Researcher: The target is a CULT domain-containing protein from Pseudomonadota: MQFVLNHYWFKKNEFETDKRFREERKEDLAKERSKKILCKYCKNHITNMDDAILVEDKHTHTFSNPAGYIYTINCYQSAPGCLVAGESTDEFSWFKGYDWQLAFCNSCHEHLGWLFTNGQQFYALISDRLSQDV

The starting nanobody, numbered sequentially along its chain, is: QVQLQESGGGLVQAGGSLRLSCAASRSISSFVFLNWYRQPPGMQRELVATIISGRRATYADSVKGRFTISRDRARNTVYLQMNSLKPEDTGVYYCNAKSYPPMSTSSYDYWGQGTQVTVSS

Computed backbone of the complex, before any changes:
């Protein structure tokens, strides 16, 4: 319910209450990690929370393109629901040393983000064009 | 501004063939997607075939092996060769093209006016 109530409860029954909070949080985190990530437009399965990675120490980044449009992106190691298309280029790349290509939903072809490649690869997917499976 | 103009529709008997054309007013090499959609009578528009830049063409399951999408870059034209036509292929066929310019805030999505295909049994 409220943070203040949980804080107070923690002081009174630290060992037992702390263990239950840790177990509940562990289960919540495991359930969150197993959730599917879907195309917002057609609900096609794009990737999973388990595929989330850190790039330059962050999962979530906010960048602008050359026209000044702002994207908030989340980074994933794989995105089997994406279709990669267009020429590979390093022009205006947000990640130094990486080329990029456009990534689309492989079902409805909506633009979902970019594949970045530098011997290794990762997907940067636009967060407001995705939804989680309930 | 890009204009797309479909042609080649008409009435054909089941088992017959038609070739649809979609002429573009600008170079088709700049588009990431070149699509054919169709709208059967009383139904929603559905994707039939796609050319994706740098990849092979893809098809809806209902038309695989019967339809072939192709392009002629010199004539700025996309084609849909439709063989072994069935009455369920009846509908209005639309050409669609999408571009993703690097300096744009959004993609551009262009549609033709459609061409009627009617397959009689």
């Amino acid at each position: 319910m409220q943070f203040v109530l949980n804080h107070y409860w923690f002081k009174k029954n630290e060992f037992e209450t702390d263990k239950r909070f840790r177990e509940e949080r562990k289960e919540d985190l495991a359930k969150e990690r197993s959730k599917k990530i879907l195309c917002k437009y057609c609900k096609n399965h794009i990737t999973n929370m388990d595929d989330a990675i850190l790039v330059e120490d962050k999962h979530t980044h906010t960048f602008s393109n050359p026209a000044g449009y702002i994207y908030t992106i989340n980074c994933y190691q794989s995105a089997p629901g994406c279709l990669v298309a267009g020429e590979s280029t390093d022009e205006f790349s947000w990640f130094k040393g990486y080329d990029w290509q456009l990534a689309f939903c492989n079902s409805c072809h909506e633009h979902l983000g970019w594949l970045f490649t530098n011997g290794q690869q990762f997907y940067a997917l636009i967060s407001d064009r995705l939804s989680q499976d309930v | 501004q890009v204009q797309l103009q479909e042609s080649g529709g008409g009435l054909v008997q089941a088992g017959g063939s038609l070739r649809l054309s979609c002429a573009a007013s600008r170079s088709i090499s700049s588009f990431v997607f070149l699509n054919w959609y169709r709208q059967p009578p009383g139904m929603q528009r559905e994707l039939v075939a796609t050319i994706i830049s740098g990849r092979r063409a893809t098809y809806a399951d209902s038309v695989k092996g019967r339809f072939t999408i192709s392009r002629d870059r010199a004539r700025n034209t996309v084609y849909l060769q439709m063989n072994s036509l069935k009455p369920e292929d009846t509908g209005v066929y639309y050409c669609n093209a999408k571009s993703y310019p690097p300096m744009s805030t959004s993609s551009y999505d262009y549609w033709g006016q459609g061409t009627q295909v009617t397959v009689s049994s």

Modeller: All structures and outcomes here are computed, with the effects assessed at predicted interfaces rather than measured.

Researcher: What does Y100F+S104I do in the binder's CDR3?

Modeller: It is predicted to be deleterious. Tyr100 originally rests against the target's Leu102, Phe104 and His111, while Ser104 grazes its Asn65. The new design cannot be placed reliably, and neither substitution can be blamed individually.

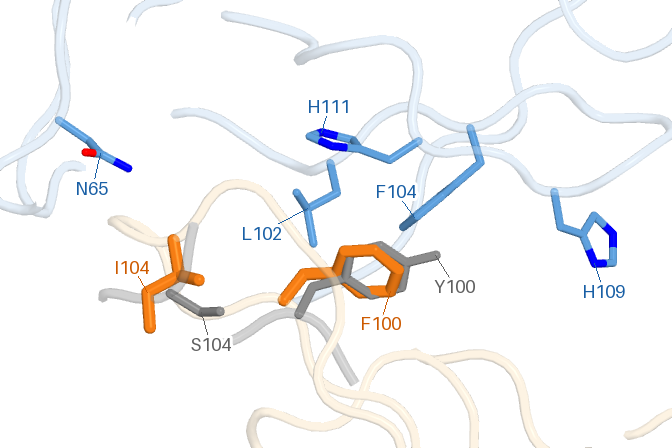
Y100F+S104I near target Asn65, Leu102, Phe104 and His111, with old side chains gray, new ones orange and target residues blue. Throughout, dashed lines are the polar contacts of just the one model drawn; some don't hold up in repeat predictions, and the text doesn't count them.

Researcher: How about F33L+S104D?

Modeller: The modelled interface improves, making this the reference. In CDR1, Leu33 keeps phenylalanine's contacts with target Leu83, Phe104 and His109, while Asp104 only brushes target Ala67. The binder shifts: its Val32 reaches Ala85 and Gly86, and its Asn35 hydrogen-bonds to His109, though its Arg55, Tyr100 and Thr105 each lose a contact. The smaller leucine may allow closer seating, but the pair shares the credit.

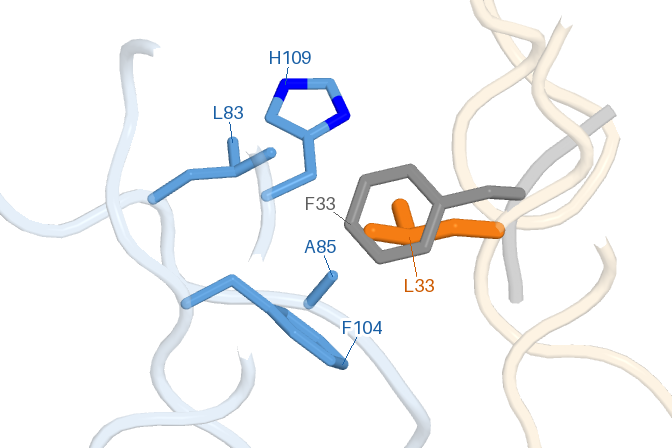
F33L beside target Leu83, Ala85, Phe104 and His109.

Researcher: And S53D, in CDR2?

Modeller: That is predicted to be beneficial and is carried forward. Serine hardly reaches the target's Gly86, whereas aspartate hydrogen-bonds to its backbone and lies against neighbouring Ala85. A carboxylate is a good acceptor for a backbone NH, which could explain the gain.

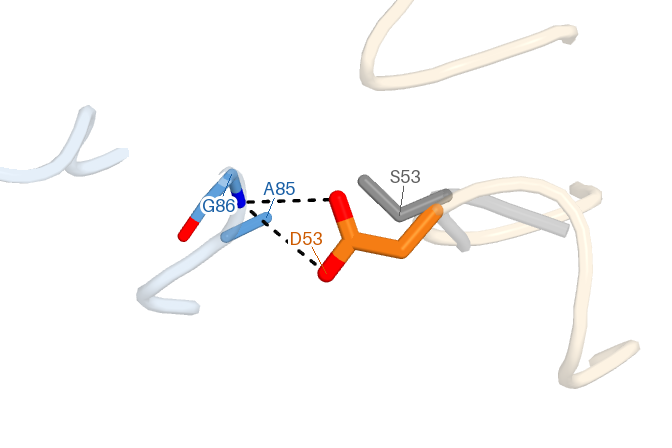
S53D beside target Ala85 and Gly86.

Researcher: What happens to CDR3 with P101F+P102N?

Modeller: The modelled interface improves, and both substitutions join the reference. Position 101 gives up target Leu102, with phenylalanine finding no stable partner. Position 102 keeps target Phe92 and trades Trp100 for Pro66. The binder's Thr105 now meets Leu102 and His111, hydrogen-bonding to the latter, while its Tyr100 loses Gly86 and a hydrogen bond to the Glu87 backbone. Removing two rigid prolines may let the loop settle differently.

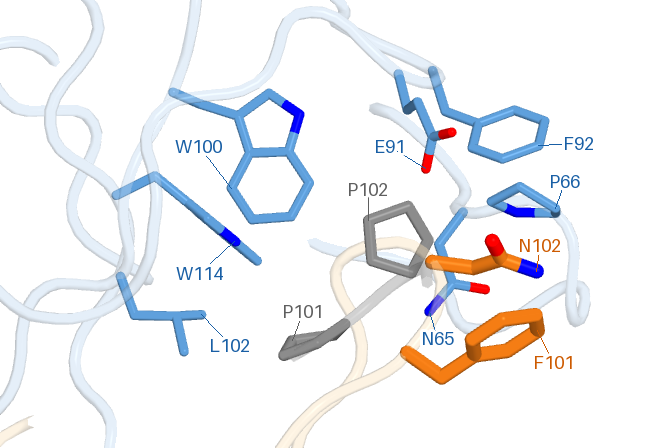
P101F+P102N near target Pro66, Phe92, Trp100 and Leu102.

Researcher: What about L33F+S106N?

Modeller: The modelled interface deteriorates sharply. Phe33 touches the same three target residues as leucine, and position 106 merely exchanges a glancing contact with target Tyr69 for one with Arg129. However, the binder's Val32 loses Gly86 and Leu102, and its Asn35 loses the bond to His109. The bulkier ring may displace CDR1, although Asn106 could contribute.

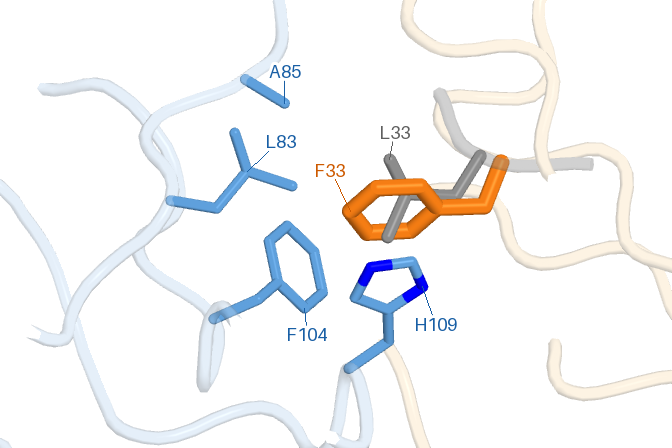
L33F beside target Leu83, Ala85, Phe104 and His109.

Researcher: And L33Y alone?

Modeller: It is predicted to be strongly deleterious. Leucine's fit against target Leu83, Phe104 and His109 gives way to an uncertain binding position. A large ring with a polar hydroxyl may be hard to accommodate there.

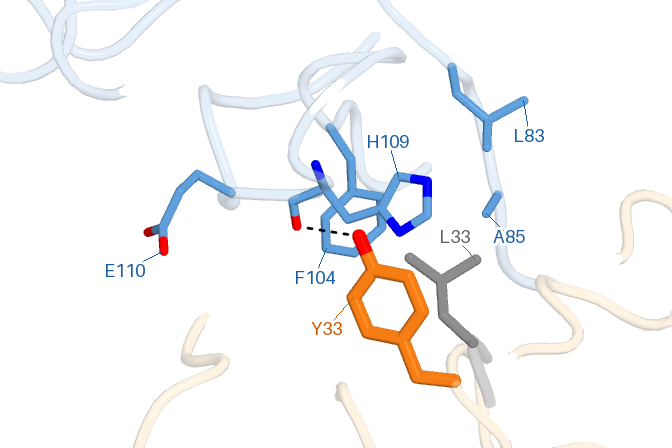
L33Y near target Leu83, Phe104, His109 and Glu110.

Researcher: How does I52M+Y100L fare?

Modeller: Poorly, with a large deterioration of the modelled interface. Met52 keeps target Leu83 and adds Ala85, and Leu100 retains tyrosine's contacts with target Trp100 and Leu102. Yet the binder's Thr105 loses His111 altogether. Keeping hydrophobic partners does not seem sufficient, though the responsible substitution is unclear.

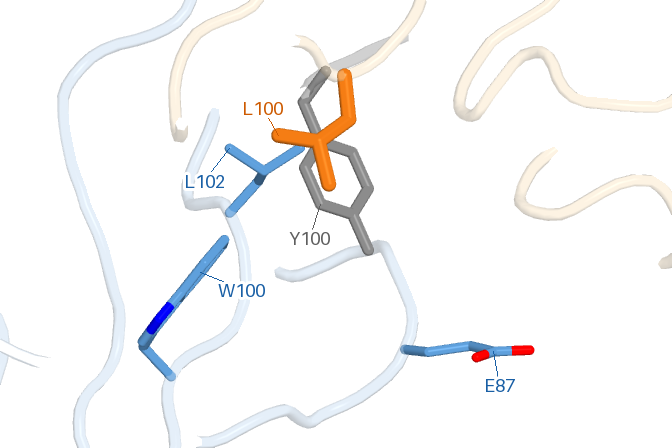
Y100L beside target Glu87, Trp100 and Leu102.

Researcher: What comes of N102P+S106R?

Modeller: This design is predicted to be strongly deleterious. Arg106 lies against target Tyr69 and Tyr71 and hydrogen-bonds to Tyr69, which serine only skims. Pro102, though, loses asparagine's contact with target Pro66 and scarcely meets Glu91 and Phe92. The binder shifts, and its Asp104, Thr105 and Ser107 gain contacts, but its Val32 leaves Leu102 and its Met103 leaves Trp94 and Trp100. Those hydrophobic losses may outweigh the additions.

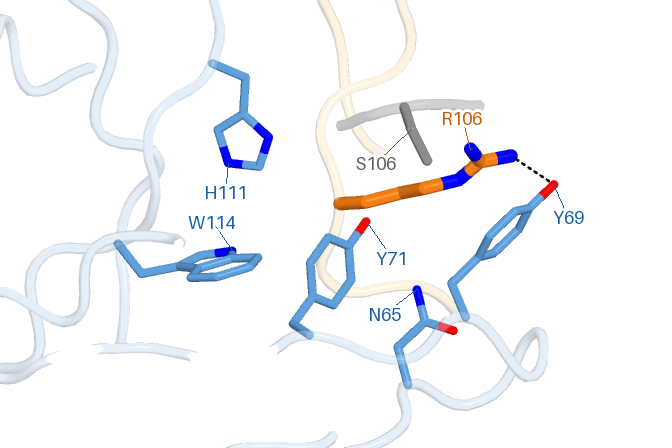
S106R near target Asn65, Tyr69 and Tyr71, with the old binder laid onto the new pose.

Researcher: And Y100F+T105A?

Modeller: The modelled interface deteriorates substantially. Phe100 still sits against target Trp100 and Leu102. Ala105 touches target His111 but lacks threonine's hydrogen bond to it and no longer reaches Leu102. That is a plausible cost, although both substitutions remove a hydroxyl.

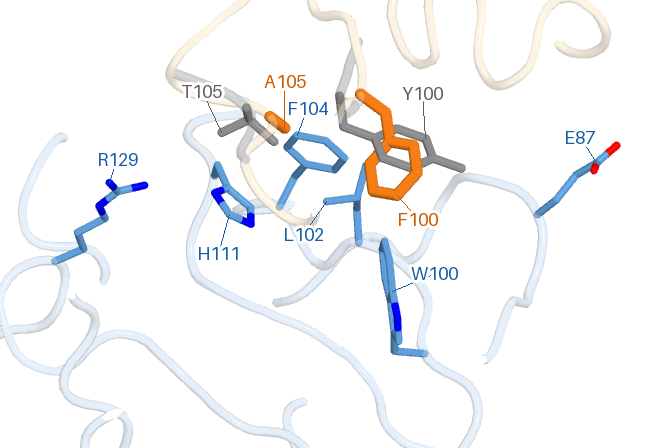
Y100F+T105A near target Trp100, Leu102, Phe104 and His111.

Researcher: What does I52E do?

Modeller: The prediction is strongly deleterious. Isoleucine rests on the target's Leu83, which glutamate barely reaches. The binder's Asp53 loses both Ala85 and Gly86, and its Thr105 loses the bond to His111, despite a new bond from its Ser106 to Tyr71. A charge probably suits this nonpolar spot badly, especially beside an aspartate.

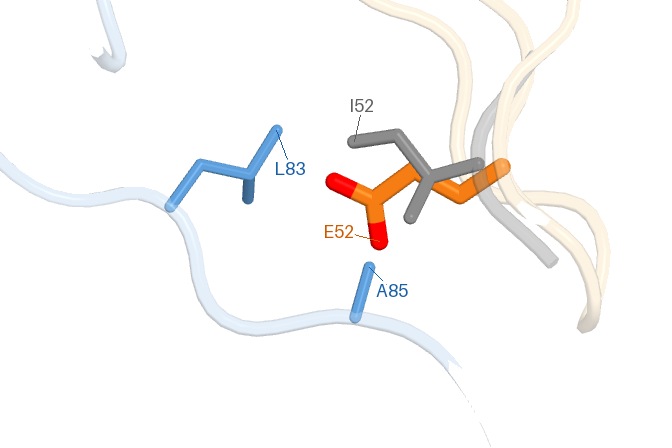
I52E beside target Leu83 and Ala85.

Researcher: What about the isomer swap L33I?

Modeller: It too is predicted to be highly deleterious. Where leucine nestles against target Leu83, Phe104 and His109, isoleucine leaves the binder without a dependable placement. The two are equal in size, so branching closer to the backbone may be the problem.

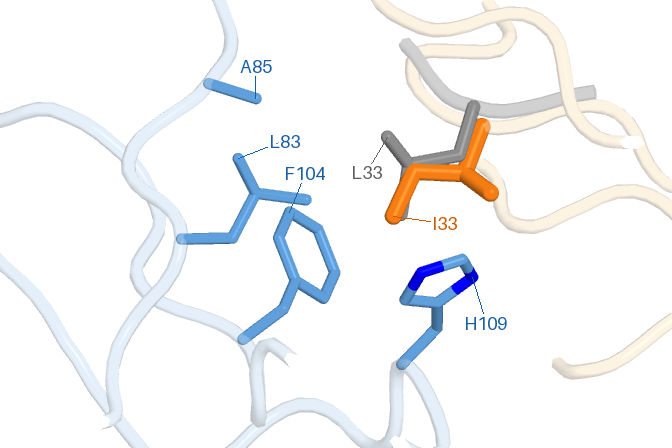
L33I beside target Leu83, Ala85, Phe104 and His109.

Researcher: And D53Y?

Modeller: The modelled interface deteriorates. Tyrosine makes no lasting contact, forfeiting target Ala85 and the bond to Gly86. The binder's Arg55 gains a hydrogen bond to the Val84 backbone, but its Val32 loses Gly86 and Leu102. This fits a preference for a short acceptor at 53.

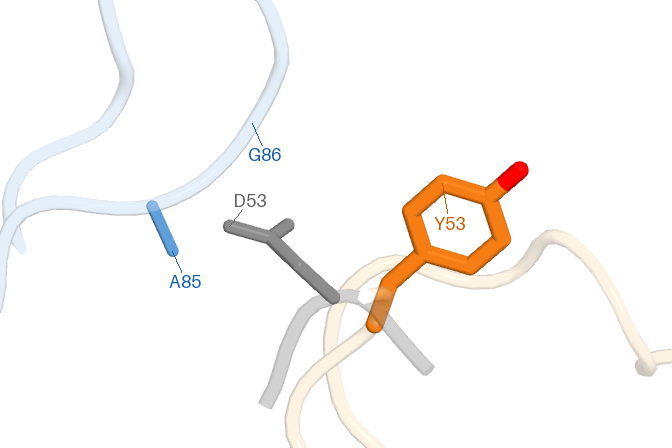
D53Y beside target Ala85 and Gly86.

Researcher: How does I52V+D104S compare?

Modeller: It is predicted to be deleterious. Val52 still meets target Leu83. In the current reference, Asp104 hydrogen-bonds to target Tyr71, whereas serine only brushes Pro66 and Phe92. Losing that bond may matter, but so may the shorter side chain at 52.

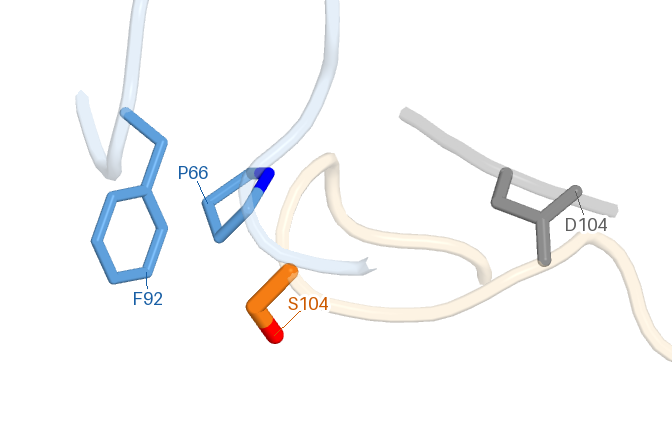
D104S near target Pro66 and Phe92, with the old binder laid onto the new pose.

Researcher: What if L33F+D53S restores those two starting residues?

Modeller: The modelled interface deteriorates greatly. Leu33's fit and Asp53's bond to target Gly86 are replaced together, and no trustworthy arrangement emerges. That agrees with earlier designs at both positions, without separating their contributions.

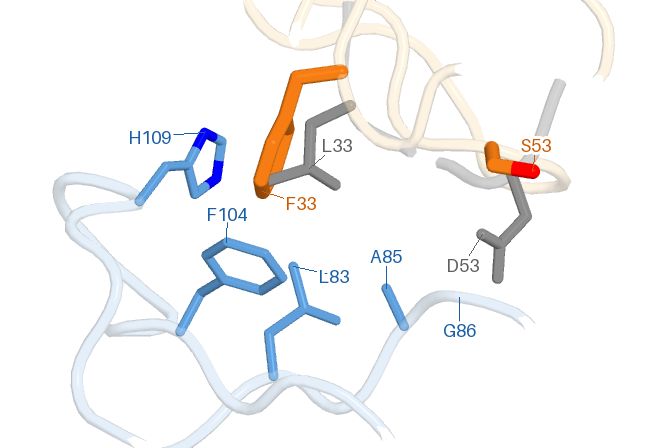
L33F+D53S near target Leu83, Ala85, Gly86, Phe104 and His109.

Researcher: And Y100F by itself?

Modeller: It is predicted to be deleterious. Phenylalanine keeps target Trp100 and Leu102, and the binder's Ser106 gains contact with Tyr69, so the contacts do not explain the loss. The setback is smaller than with Y100F+T105A, suggesting that Thr105 has value of its own.

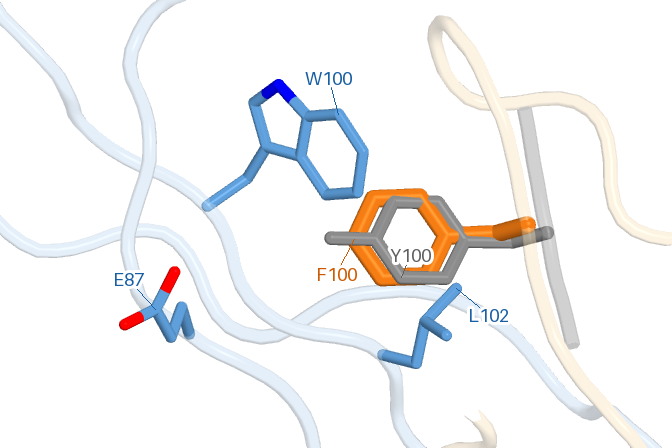
Y100F beside target Glu87, Trp100 and Leu102.

Researcher: What about I52Y?

Modeller: The modelled interface deteriorates severely. Tyrosine maintains contact with target Leu83, but the binder's Asp53 comes away from Ala85. The ring may crowd its neighbour, so both bulk and charge seem poorly tolerated here.

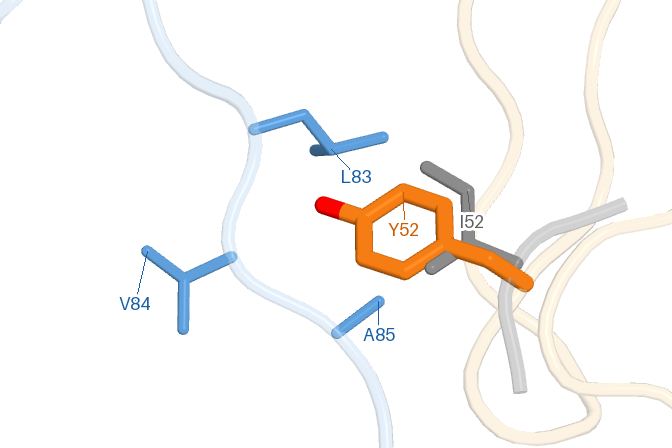
I52Y beside target Leu83, Val84 and Ala85.

Researcher: Which design is best overall?

Modeller: The reference carrying F33L+S53D+P101F+P102N+S104D, whose predicted interface is confident and far better than the starting one: QVQLQESGGGLVQAGGSLRLSCAASRSISSFVLLNWYRQPPGMQRELVATIIDGRRATYADSVKGRFTISRDRARNTVYLQMNSLKPEDTGVYYCNAKSYFNMDTSSYDYWGQGTQVTVSS

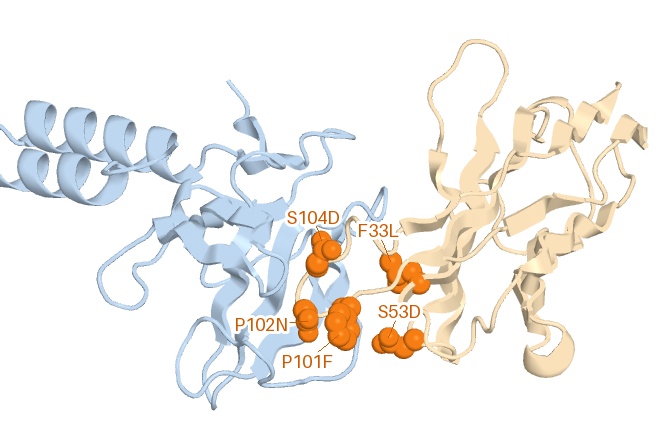
The final complex, with the target pale blue, the binder pale orange and side chains differing from the start as orange spheres.

Researcher: What does this target want from a binder?

Modeller: The predictions favor closely fitted nonpolar side chains on the target's strands around Leu83, Ala85 and Phe104. The binder supplies Val32, Leu33 and Ile52, with a short acceptor, Asp53, reaching the Gly86 backbone. Its Asn35 and Thr50 hydrogen-bond to target His109, and its Tyr37 to the Cys108 backbone, though these three are never varied.

In the binder's CDR3, the predictions favor tyrosine at 100 against target Trp100 and Leu102, and threonine at 105 bonding to His111. Met103, also never varied, lies among the target's aromatic Phe92, Trp94, Trp100, Trp114 and Phe116. Asp104 bonding to Tyr71 and a proline-free 101 and 102 are favored too, but only on evidence from paired substitutions.

The predictions argue against aromatics or isoleucine at binder position 33, negative charge or a large ring at 52, tyrosine at 53 and removing the hydroxyl at 100. They also caution against gaining contacts in one place while dislodging Val32, Asp53, Met103 or Thr105.